Engineer: The target is an N-acetyltransferase from Flavobacteriales, possibly one domain of a longer protein. The binder is an antibody Fv, with one heavy-chain and one light-chain variable domain.
Target sequence: MEFVKTDDGKRGSVQLMDGTTEAGAMNYTWAGSDKIIIDHTHVNENYKGQGIGKQILENIIAWLRADNIKVMPLCPFAKAQFDKNADFRDVLM
Starting design: VH: QVQLKESGPGLVQPSQTLSLTCTVSGFSLTLDGVNWVRQATGRGLEWMGGVRRNGKTDYNSALKSRLTITRDTSKSQVFLKMHSLQSEDTATYYCARLVFSFRALTYIMDAWGQGTTVTVSS VL: DIQMTQSPASLSASLGETVTIECRASEDINKNLAWYQQKPGKSPQLLIYNADLLATGVPSRFSGSGSGTQYSLKINSLQSEDVASYFCQHNKNLPYTFGGGTKLELK

Here is the predicted structure of the unmutated complex.
């Protein structure tokens, strides 16, 4: 499976693709030059139970650390992951 | 259709300041960064420094005392200024896009300009 | 600074042969290694990153391998368009450094 990022300077998405099939995605909105809001998480029904959402978030967190970007997890899934994983919290706004 | 193009003087005298411009298209400098790399004739490549999407600059410590990298995001331009040129600075100068790879979870230089040749001679 | 030692400095091979170019880092770079191809008169182009991942559009006859301090670039079934200089580069930490290059020619 491969990650695909799209970003138009206002909104972006990080998808995990299994060939031509989307396994899941997280969408975000820029809230300034160094801040994003994660506002949506989707996991394909056929891929549930495989940790797809957490895997996407882990890759986003690696990106945020590298670029010194802070995040507000607005979507319930992302918020729950930050609540469960203290190691993720260094990128929180 | 990512493109980078270097421009500047081809011939410079010793002790003068080099000024180069990298003009980019197909991506925004607010989303991806740019590195400068040079290549002396018949020798290896040397990373000089770069500017990240957030404006943070990094410099090769060997060059840091005389090197400044700046940008104008509205013009899609990145600038290199290097003081106190010597004959050892004769090289082809490249700019390259600095992008975060989700496969590698690190930065890569995935697109390079054509290069501009600078000769330092008295 | 991490030093990158590349070998051989030059090599000649025939069409259809398999060639291997070696790159050694002075310390463990944990697969933080890229390979670049530079055709005569052209700029470098990213060929491989993270030691073994092909850049977009790179033919599958190219492959990378290695870990720790030892890395290799392999070209299966050499073609005439593969005449170029090849450079390794680490991106473990700053400064990034390159190997000295390998010039590949046809026999």
């Amino acid at each position: 499976m491969e990650f695909v990022k799209t970003d138009d300077g206002k909104r972006g998405s990080v998808q995990l693709m299994d060939g031509t099939t989307e396994a899941g995605a997280m969408n975000y909105t820029w809230a300034g030059s160094d801040k994003i809001i994660i506002d949506h998480t989707h996991v394909n029904e056929n891929y549930k139970g495989q940790g797809i959402g957490k895997q996407i978030l882990e890759n986003i967190i690696a990106w945020l650390r590298a670029d010194n970007i802070k995040v507000m997890p607005l979507c319930p899934f992302a918020k729950a992951q930050f609540d469960k994983n203290a190691d993720f919290r260094d990128v929180l706004m | 259709q990512v493109q980078l193009k270097e421009s500047g003087p081809g011939l410079v005298q010793p002790s003068q300041t080099l000024s180069l411009t990298c003009t980019v298209s197909g991506f925004s400098l607010t989303l991806d960064g740019v590195n400068w790399v040079r290549q002396a004739t018949g020798r290896g490549l040397e990373w000089m420094g770069g500017v990240r999407r957030n404006g943070k600059t990094d410099y090769n410590s060997a060059l840091k005392s005389r090197l400044t990298i700046t940008r104008d995001t509205s013009k899609s331009q990145v600038f290199l200024k290097m003081h106190s040129l010597q004959s050892e600075d004769t090289a082809t100068y490249y700019c390259a896009r600095l992008v975060f790879s989700f496969r590698a979870l690190t930065y890569i230089m995935d697109a390079w300009g054509q290069g501009t040749t600078v000769t330092v001679s008295s | 600074d991490i030093q990158m030692t590349q070998s051989p400095a030059s090599l000649s091979a025939s069409l259809g042969e398999t060639v291997t170019i070696e790159c050694r880092a002075s310390e463990d770079i944990n697969k933080n290694l890229a390979w670049y191809q530079q055709k005569p008169g052209k700029s470098p182009q990213l060929l491989i990153y993270n030691a073994d991942l092909l850049a977009t559009g790179v033919p599958s006859r190219f492959s990378g391998s290695g870990s720790g301090t030892q890395y290799s670039l392999k070209i299966n079934s050499l073609q005439s368009e593969d005449v170029a200089s090849y450079f390794c580069q680490h991106n473990k930490n700053l400064p990034y450094t390159f190997g000295g290059g390998t010039k590949l020619e046809l026999k």
Residues are numbered straight along each chain shown. How does this design sit on the target?

Analyst: Structures and binding effects here are all inferred by computation, not observed in experiments. In the model, the heavy chain supplies the listed contacts. In its first binding loop, Leu31 packs on the target's Asp7 and Gly9. In the second, the side chains of Arg52 and Asn54 hydrogen-bond to the backbone of target Ala66 and Asp67. Between them, Arg53 packs on target Trp30 and Asp67, hydrogen-bonds to the backbone of Ser33 and forms a salt bridge with Asp34. In the third loop, Phe100 packs on target Ala62, Trp63 and Ala66, Phe102 on Phe3, Lys5, Val14, Asn59 and Trp63, and Leu105 on Asn59. Tyr107 packs on target Ala66 and hydrogen-bonds to its backbone and to Asp67. This is the first template.

Engineer: Take heavy-chain L31I, R52P and L105A together. They alter the Leu31 packing, the Arg52 hydrogen bond and the Leu105 contact with target Asn59. Is this variant predicted to be a poorer binder than the template?

Analyst: Yes, a much poorer binder is predicted, so the template stays. The model finds no dependable placement for the variant, so its new contacts can't be read. Proline has no side chain able to replace arginine's hydrogen bond, and alanine is smaller than leucine; either may contribute, but the three changes can't be separated.

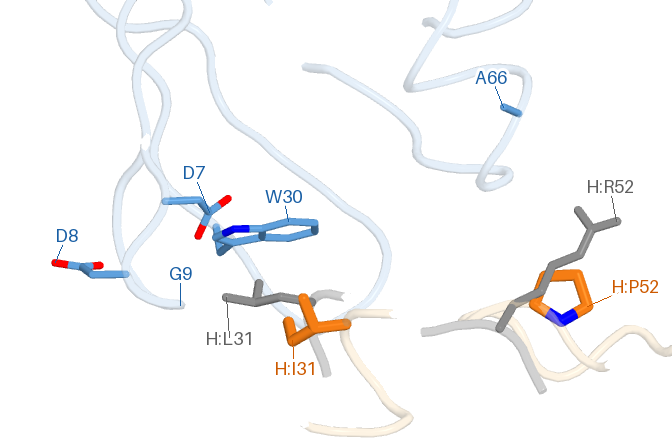
Close-up of heavy-chain L31I and R52P near target Asp7, Asp8, Gly9, Trp30 and Ala66, with old side chains gray, new ones orange and target residues blue. Each close-up shows one of several predicted models, with close polar atoms joined by dashes; a bond that most other predictions lack is treated as absent in the text.

Engineer: Next, heavy-chain R52F, R53M and F102Y. The two arginines hold target backbone at Ala66 and Ser33, and Phe102 sits among Phe3, Lys5, Val14, Asn59 and Trp63. Is this variant predicted to be the better binder?

Analyst: No, it is predicted to be far worse, and the template is unchanged. Again the docking is too uncertain to read contacts. A likely factor is the loss of both positive charges near an acidic part of the target, though F102Y could matter too.

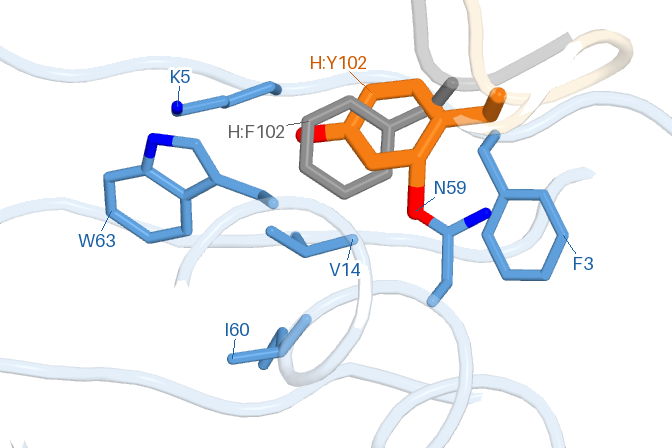
Close-up of heavy-chain F102Y with target Phe3, Lys5, Val14, Asn59, Ile60 and Trp63.

Engineer: Statement: heavy-chain L31F with F102P would impair recognition of the target. Leu31 packs on target Asp7 and Gly9, and Phe102 has the broad contact just described. True?

Analyst: True, recognition is predicted to be strongly impaired, and the template stays. The model can't settle on a binding position. Proline lacks the large aromatic ring of Phe102, which probably hurts, but L31F changes at the same time.

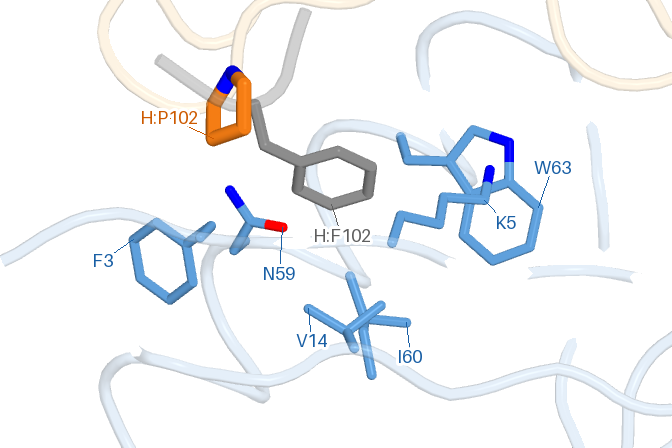
Close-up of heavy-chain F102P with target Phe3, Lys5, Val14, Asn59, Ile60 and Trp63.

Engineer: Heavy-chain R103Y plus light-chain N32G: good idea or bad idea for predicted binding? Arg103 only grazes target Glu2, and light-chain Asn32 has no lasting contact.

Analyst: Good idea; predicted affinity rises, and both changes carry forward into the template. Tyr103 itself makes only slight contact with target Met1 and Phe3, and light-chain Gly32 makes none that lasts. Nearby, Phe102 gains packing on target Ile60 and a hydrogen bond from its own backbone to Asn59. That may explain the gain, but not which change brings it.

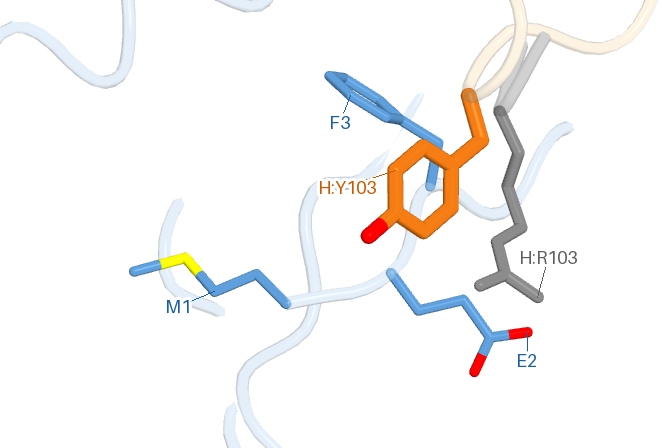
Close-up of heavy-chain R103Y with target Met1, Glu2 and Phe3.

Engineer: Now heavy-chain R52W, R53D and Y107D. In this template Arg52 and Arg53 still hydrogen-bond to target backbone, Arg53 no longer shows its salt bridge, and Tyr107 holds Ala66 and Asp67. Is this variant predicted to be a poorer binder than the template?

Analyst: Yes, much poorer by prediction, so the template stands. No trustworthy arrangement emerges. Two new aspartates would bring negative charge towards target Asp67, and repulsion is a reasonable suspect.

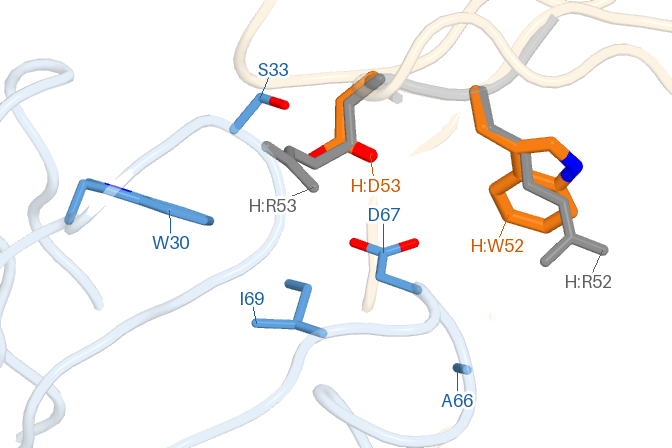
Close-up of heavy-chain R53D and R52W, with the variant laid onto the earlier design's pose, near target Trp30, Ser33, Ala66, Asp67 and Ile69.

Engineer: Light-chain K92L, alone. Lys92 has no lasting target contact. Is this variant predicted to be the better binder?

Analyst: No, it is predicted to be worse, and the template stays. Leu92 doesn't settle on the target either, so the contacts offer no explanation.

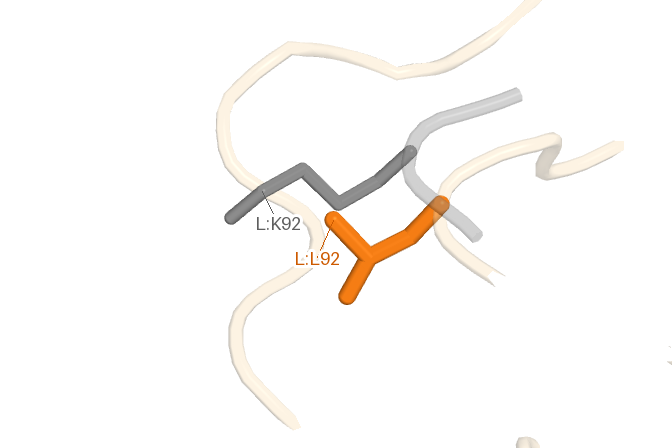
Close-up of light-chain K92L, with no target residue close enough to be drawn.

Engineer: Statement: heavy-chain R53L with Y107F would impair recognition. Arg53 packs on target Trp30 and Asp67 and bonds to the Ser33 backbone; Tyr107 packs on Ala66 and hydrogen-bonds to its backbone and to Asp67. True?

Analyst: True, recognition is predicted to be impaired, and the template is kept. Leu53 only brushes target Trp30, Trp63 and Asp67. Phe107 still packs on Ala66 and Asp67. Neither new side chain can hydrogen-bond, so lost polar contacts are the likely cost, shared in unknown proportion.

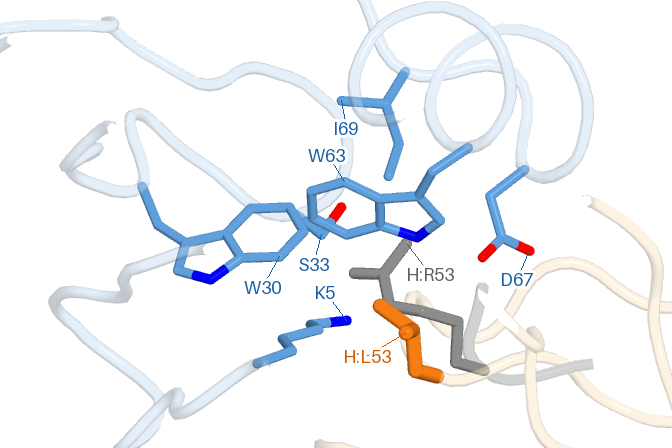
Close-up of heavy-chain R53L with target Lys5, Trp30, Ser33, Trp63, Asp67 and Ile69.

Engineer: Heavy-chain N54H plus Y103W: good idea or bad idea for predicted binding? Asn54 hydrogen-bonds to the backbone of target Asp67, and Tyr103 lightly touches Met1 and Phe3.

Analyst: Bad idea; predicted binding drops sharply, and the template stays. Yet His54 keeps the hydrogen bond and adds packing on Asp67, Trp103 packs on Met1 and Phe3, and Arg53 gains a salt bridge with Asp67. Against that, Phe102 loses its backbone bond to Asn59, and Tyr107 its bond to the Ala66 backbone. Perhaps the larger side chains disturb those better-placed neighbors.

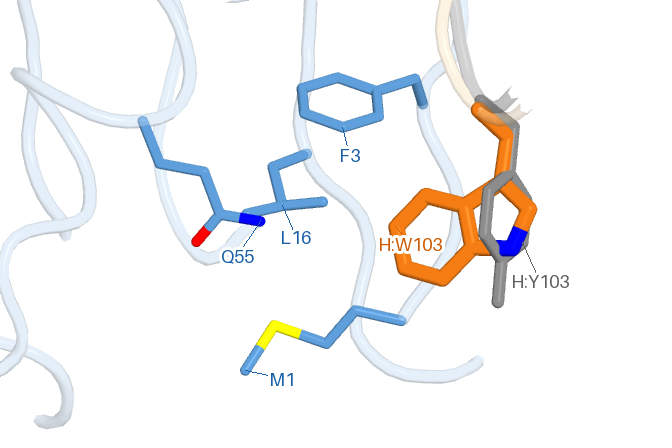
Close-up of heavy-chain Y103W with target Met1, Phe3, Leu16 and Gln55.

Engineer: Heavy-chain Y103N and L105P, with light-chain G32Y. Tyr103 makes slight contact, Leu105 packs on target Asn59 and Ala62, and light-chain Gly32 has no lasting contact. Is this variant predicted to be a poorer binder than the template?

Analyst: No, a better binder is predicted, and all three changes carry forward. Asn103 now hydrogen-bonds to the backbone of target Phe3 and packs on that residue. Pro105 merely skims Asn59 and Ala62, and light-chain Tyr32 finds no stable contact. The small polar Asn103 is the plausible source of the gain, but the changes arrive together.

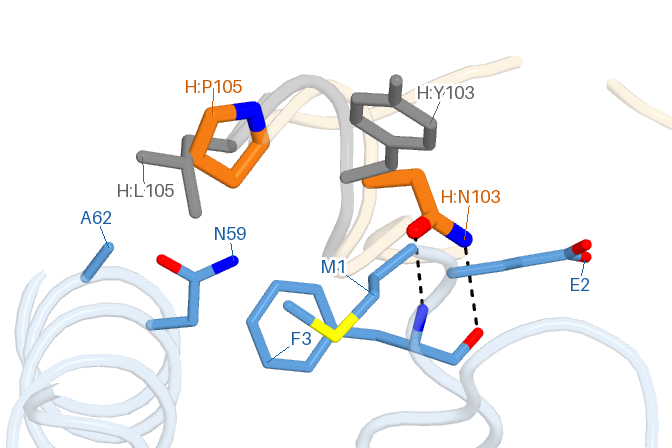
Close-up of heavy-chain Y103N and L105P with target Met1, Glu2, Phe3, Asn59 and Ala62.

Engineer: On that template, heavy-chain R52E and F102L with light-chain Y32R. Arg52 bonds to the Ala66 backbone, Phe102 packs widely and its backbone bonds to Asn59, and light-chain Tyr32 has no lasting contact. Is this variant predicted to be the better binder?

Analyst: No, it is predicted to be far worse, so the template stays. Glu52 has no steady contact, nor does light-chain Arg32. Leu102 still packs on target Phe3, Lys5, Val14 and Asn59, but loses Ile60, Trp63 and the backbone hydrogen bond. Leucine's lack of an aromatic ring and the reversed charge at 52 may both count.

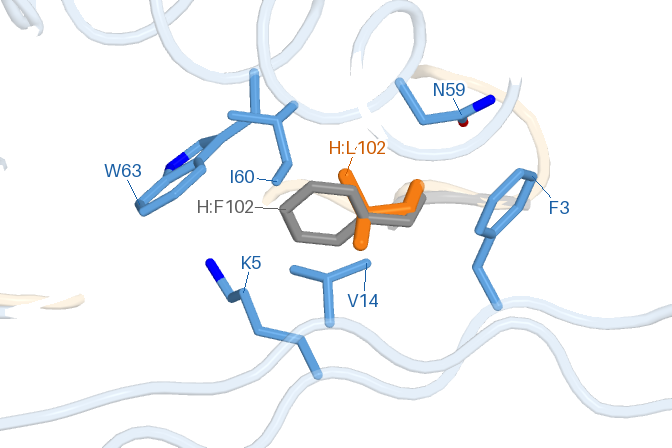
Close-up of heavy-chain F102L from the variant with R52E and light-chain Y32R, near target Phe3, Lys5, Val14, Asn59, Ile60 and Trp63.

Engineer: Statement: heavy-chain Y107G, on its own, would impair recognition. Tyr107 packs on target Ala66 and Asp67 and hydrogen-bonds to Asp67 and the Ala66 backbone. True?

Analyst: True, recognition is predicted to be severely impaired, and the template stays. The model no longer gives a reliable docking. Glycine has no side chain to supply the ring or the hydroxyl, and with no other change present, the predicted loss belongs to this position.

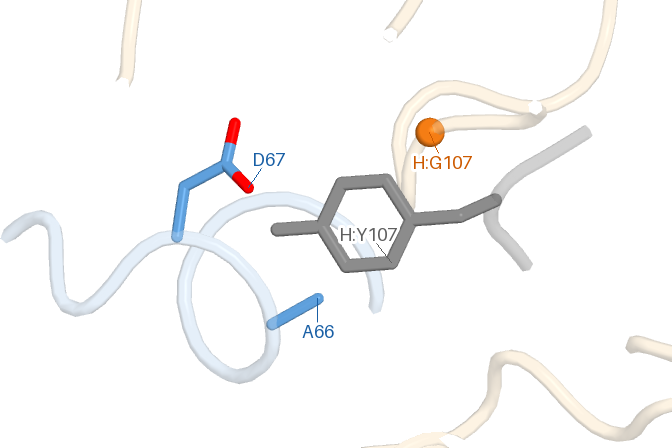
Close-up of heavy-chain Y107G with target Ala66 and Asp67.

Engineer: Heavy-chain D32N, R52W and F102L: good idea or bad idea for predicted binding? Asp32 has no lasting contact; Arg52 and Phe102 have the roles already described.

Analyst: Bad idea; predicted binding drops, and the template holds. Asn32 and Trp52 make no steady contact. Leu102 again loses target Ile60, Trp63 and the backbone bond to Asn59, and Asn54 loses its bond to the Asp67 backbone. The smaller, non-aromatic Leu102 probably contributes, though the changes can't be separated.

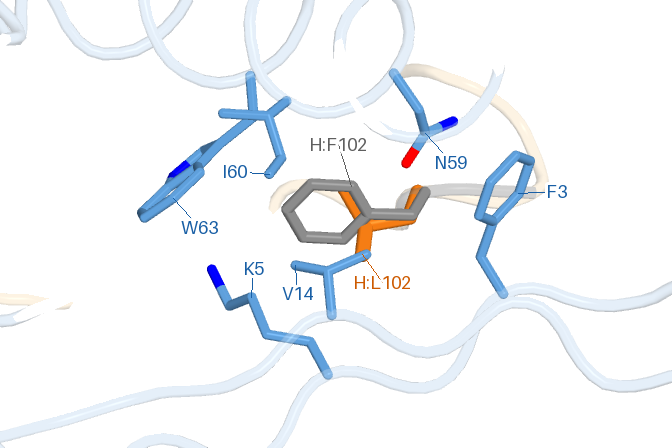
Close-up of heavy-chain F102L from the variant with D32N and R52W, near target Phe3, Lys5, Val14, Asn59, Ile60 and Trp63.

Engineer: Heavy-chain L31R, R53Q and F100L. Leu31 packs on target Asp7 and Gly9, Arg53 on Trp30 and Asp67 with a bond to the Ser33 backbone, and Phe100 on Ala62, Trp63 and Ala66. Is this variant predicted to be a poorer binder than the template?

Analyst: Yes, a far poorer binder is predicted, and the template remains. The docking is again unresolved. Glutamine loses arginine's charge and leucine loses phenylalanine's ring, so either could weaken the fit.

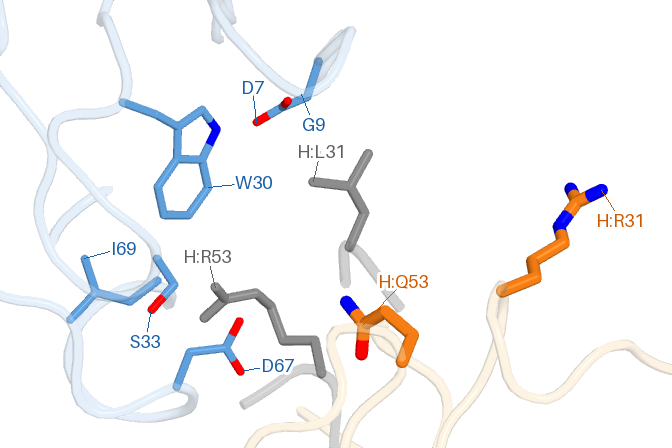
Close-up of heavy-chain R53Q and L31R with target Asp7, Gly9, Trp30, Ser33, Asp67 and Ile69.

Engineer: Light-chain K92L again, now on the current template. Lys92 still has no steady contact. Is this variant predicted to be the better binder?

Analyst: No, it is predicted to be comparable, so the template stays. Leu92 also lacks a steady contact. The earlier predicted loss doesn't recur on this background, and the contacts don't say why.

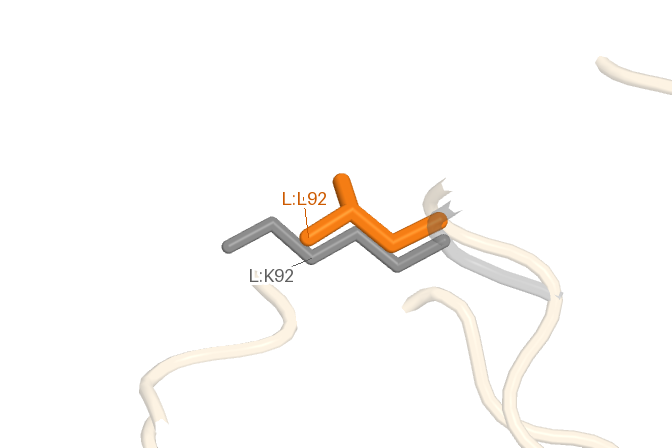
Close-up of light-chain K92L on the later template, with no target residue close enough to be drawn.

Engineer: Statement: heavy-chain P105L, alone, would impair recognition. Pro105 only skims target Asn59 and Ala62. True?

Analyst: Not true; recognition is predicted to improve, and Leu105 carries forward. It packs on target Asn59, where its longer nonpolar side chain probably offers more contact than proline. So the earlier gain with Y103N and G32Y likely came despite L105P, not because of it.

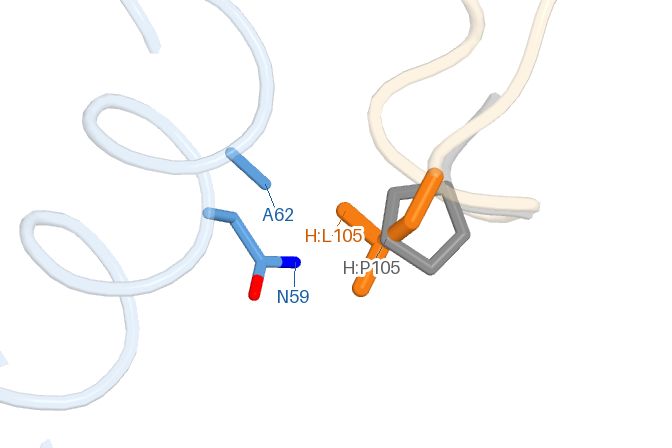
Close-up of heavy-chain P105L with target Asn59 and Ala62.

Engineer: Which design is the overall best?

Analyst: This last template, predicted to bind far better than the starting design. It differs from the start by heavy-chain R103N and light-chain N32Y.
Final design: VH: QVQLKESGPGLVQPSQTLSLTCTVSGFSLTLDGVNWVRQATGRGLEWMGGVRRNGKTDYNSALKSRLTITRDTSKSQVFLKMHSLQSEDTATYYCARLVFSFNALTYIMDAWGQGTTVTVSS VL: DIQMTQSPASLSASLGETVTIECRASEDINKYLAWYQQKPGKSPQLLIYNADLLATGVPSRFSGSGSGTQYSLKINSLQSEDVASYFCQHNKNLPYTFGGGTKLELK

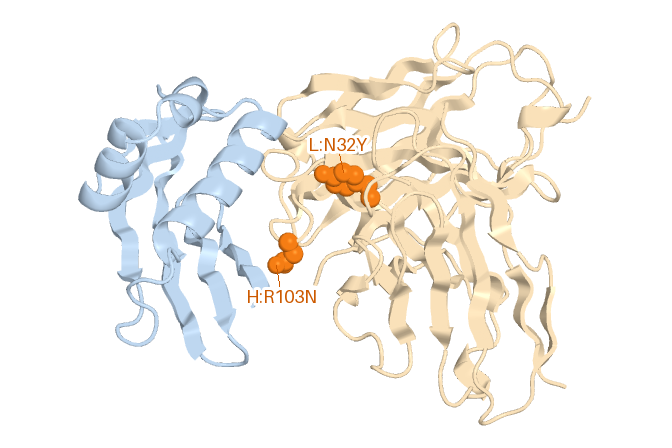
The whole final complex, with the target pale blue, the binder pale orange and the side chains that differ from the start shown as orange spheres.

Engineer: What does this target want from a binder?

Analyst: The predictions favor a heavy-chain interface built on aromatic packing and well-placed polar contacts. Tyr107 has the clearest case: it needs both ring and hydroxyl, since glycine alone is predicted to be very costly, and phenylalanine and aspartate appear only in weaker variants. At 105, leucine is favored over proline in a direct comparison.

Phe102 and Phe100 suit the target's nonpolar patches, with Phe102 reaching from Phe3 to Trp63. Tyrosine, proline and leucine at 102, and leucine at 100, all come in weaker variants, but never alone. Asn103 suits the Phe3 backbone; a bulky tryptophan there packs more than tyrosine, yet comes with a predicted loss alongside N54H.

In the second loop, the predictions favor keeping Arg53 near Trp30, Ser33 and Asp67, and Asn54 on the Asp67 backbone. Avoid acidic or purely nonpolar replacements at 53. Arg52 is also worth keeping, more tentatively: every replacement is in a weaker variant, but always with other changes, and its hydrogen bond isn't listed in the final complex. Leu31 belongs against Asp7 and Gly9, with the same caution about combined changes.

Light-chain 32 and 92 show no steady contact, so any effect there remains unexplained. The broader lesson is that added contacts don't guarantee a better prediction if they cost the hydrogen bonds of Phe102 and Tyr107.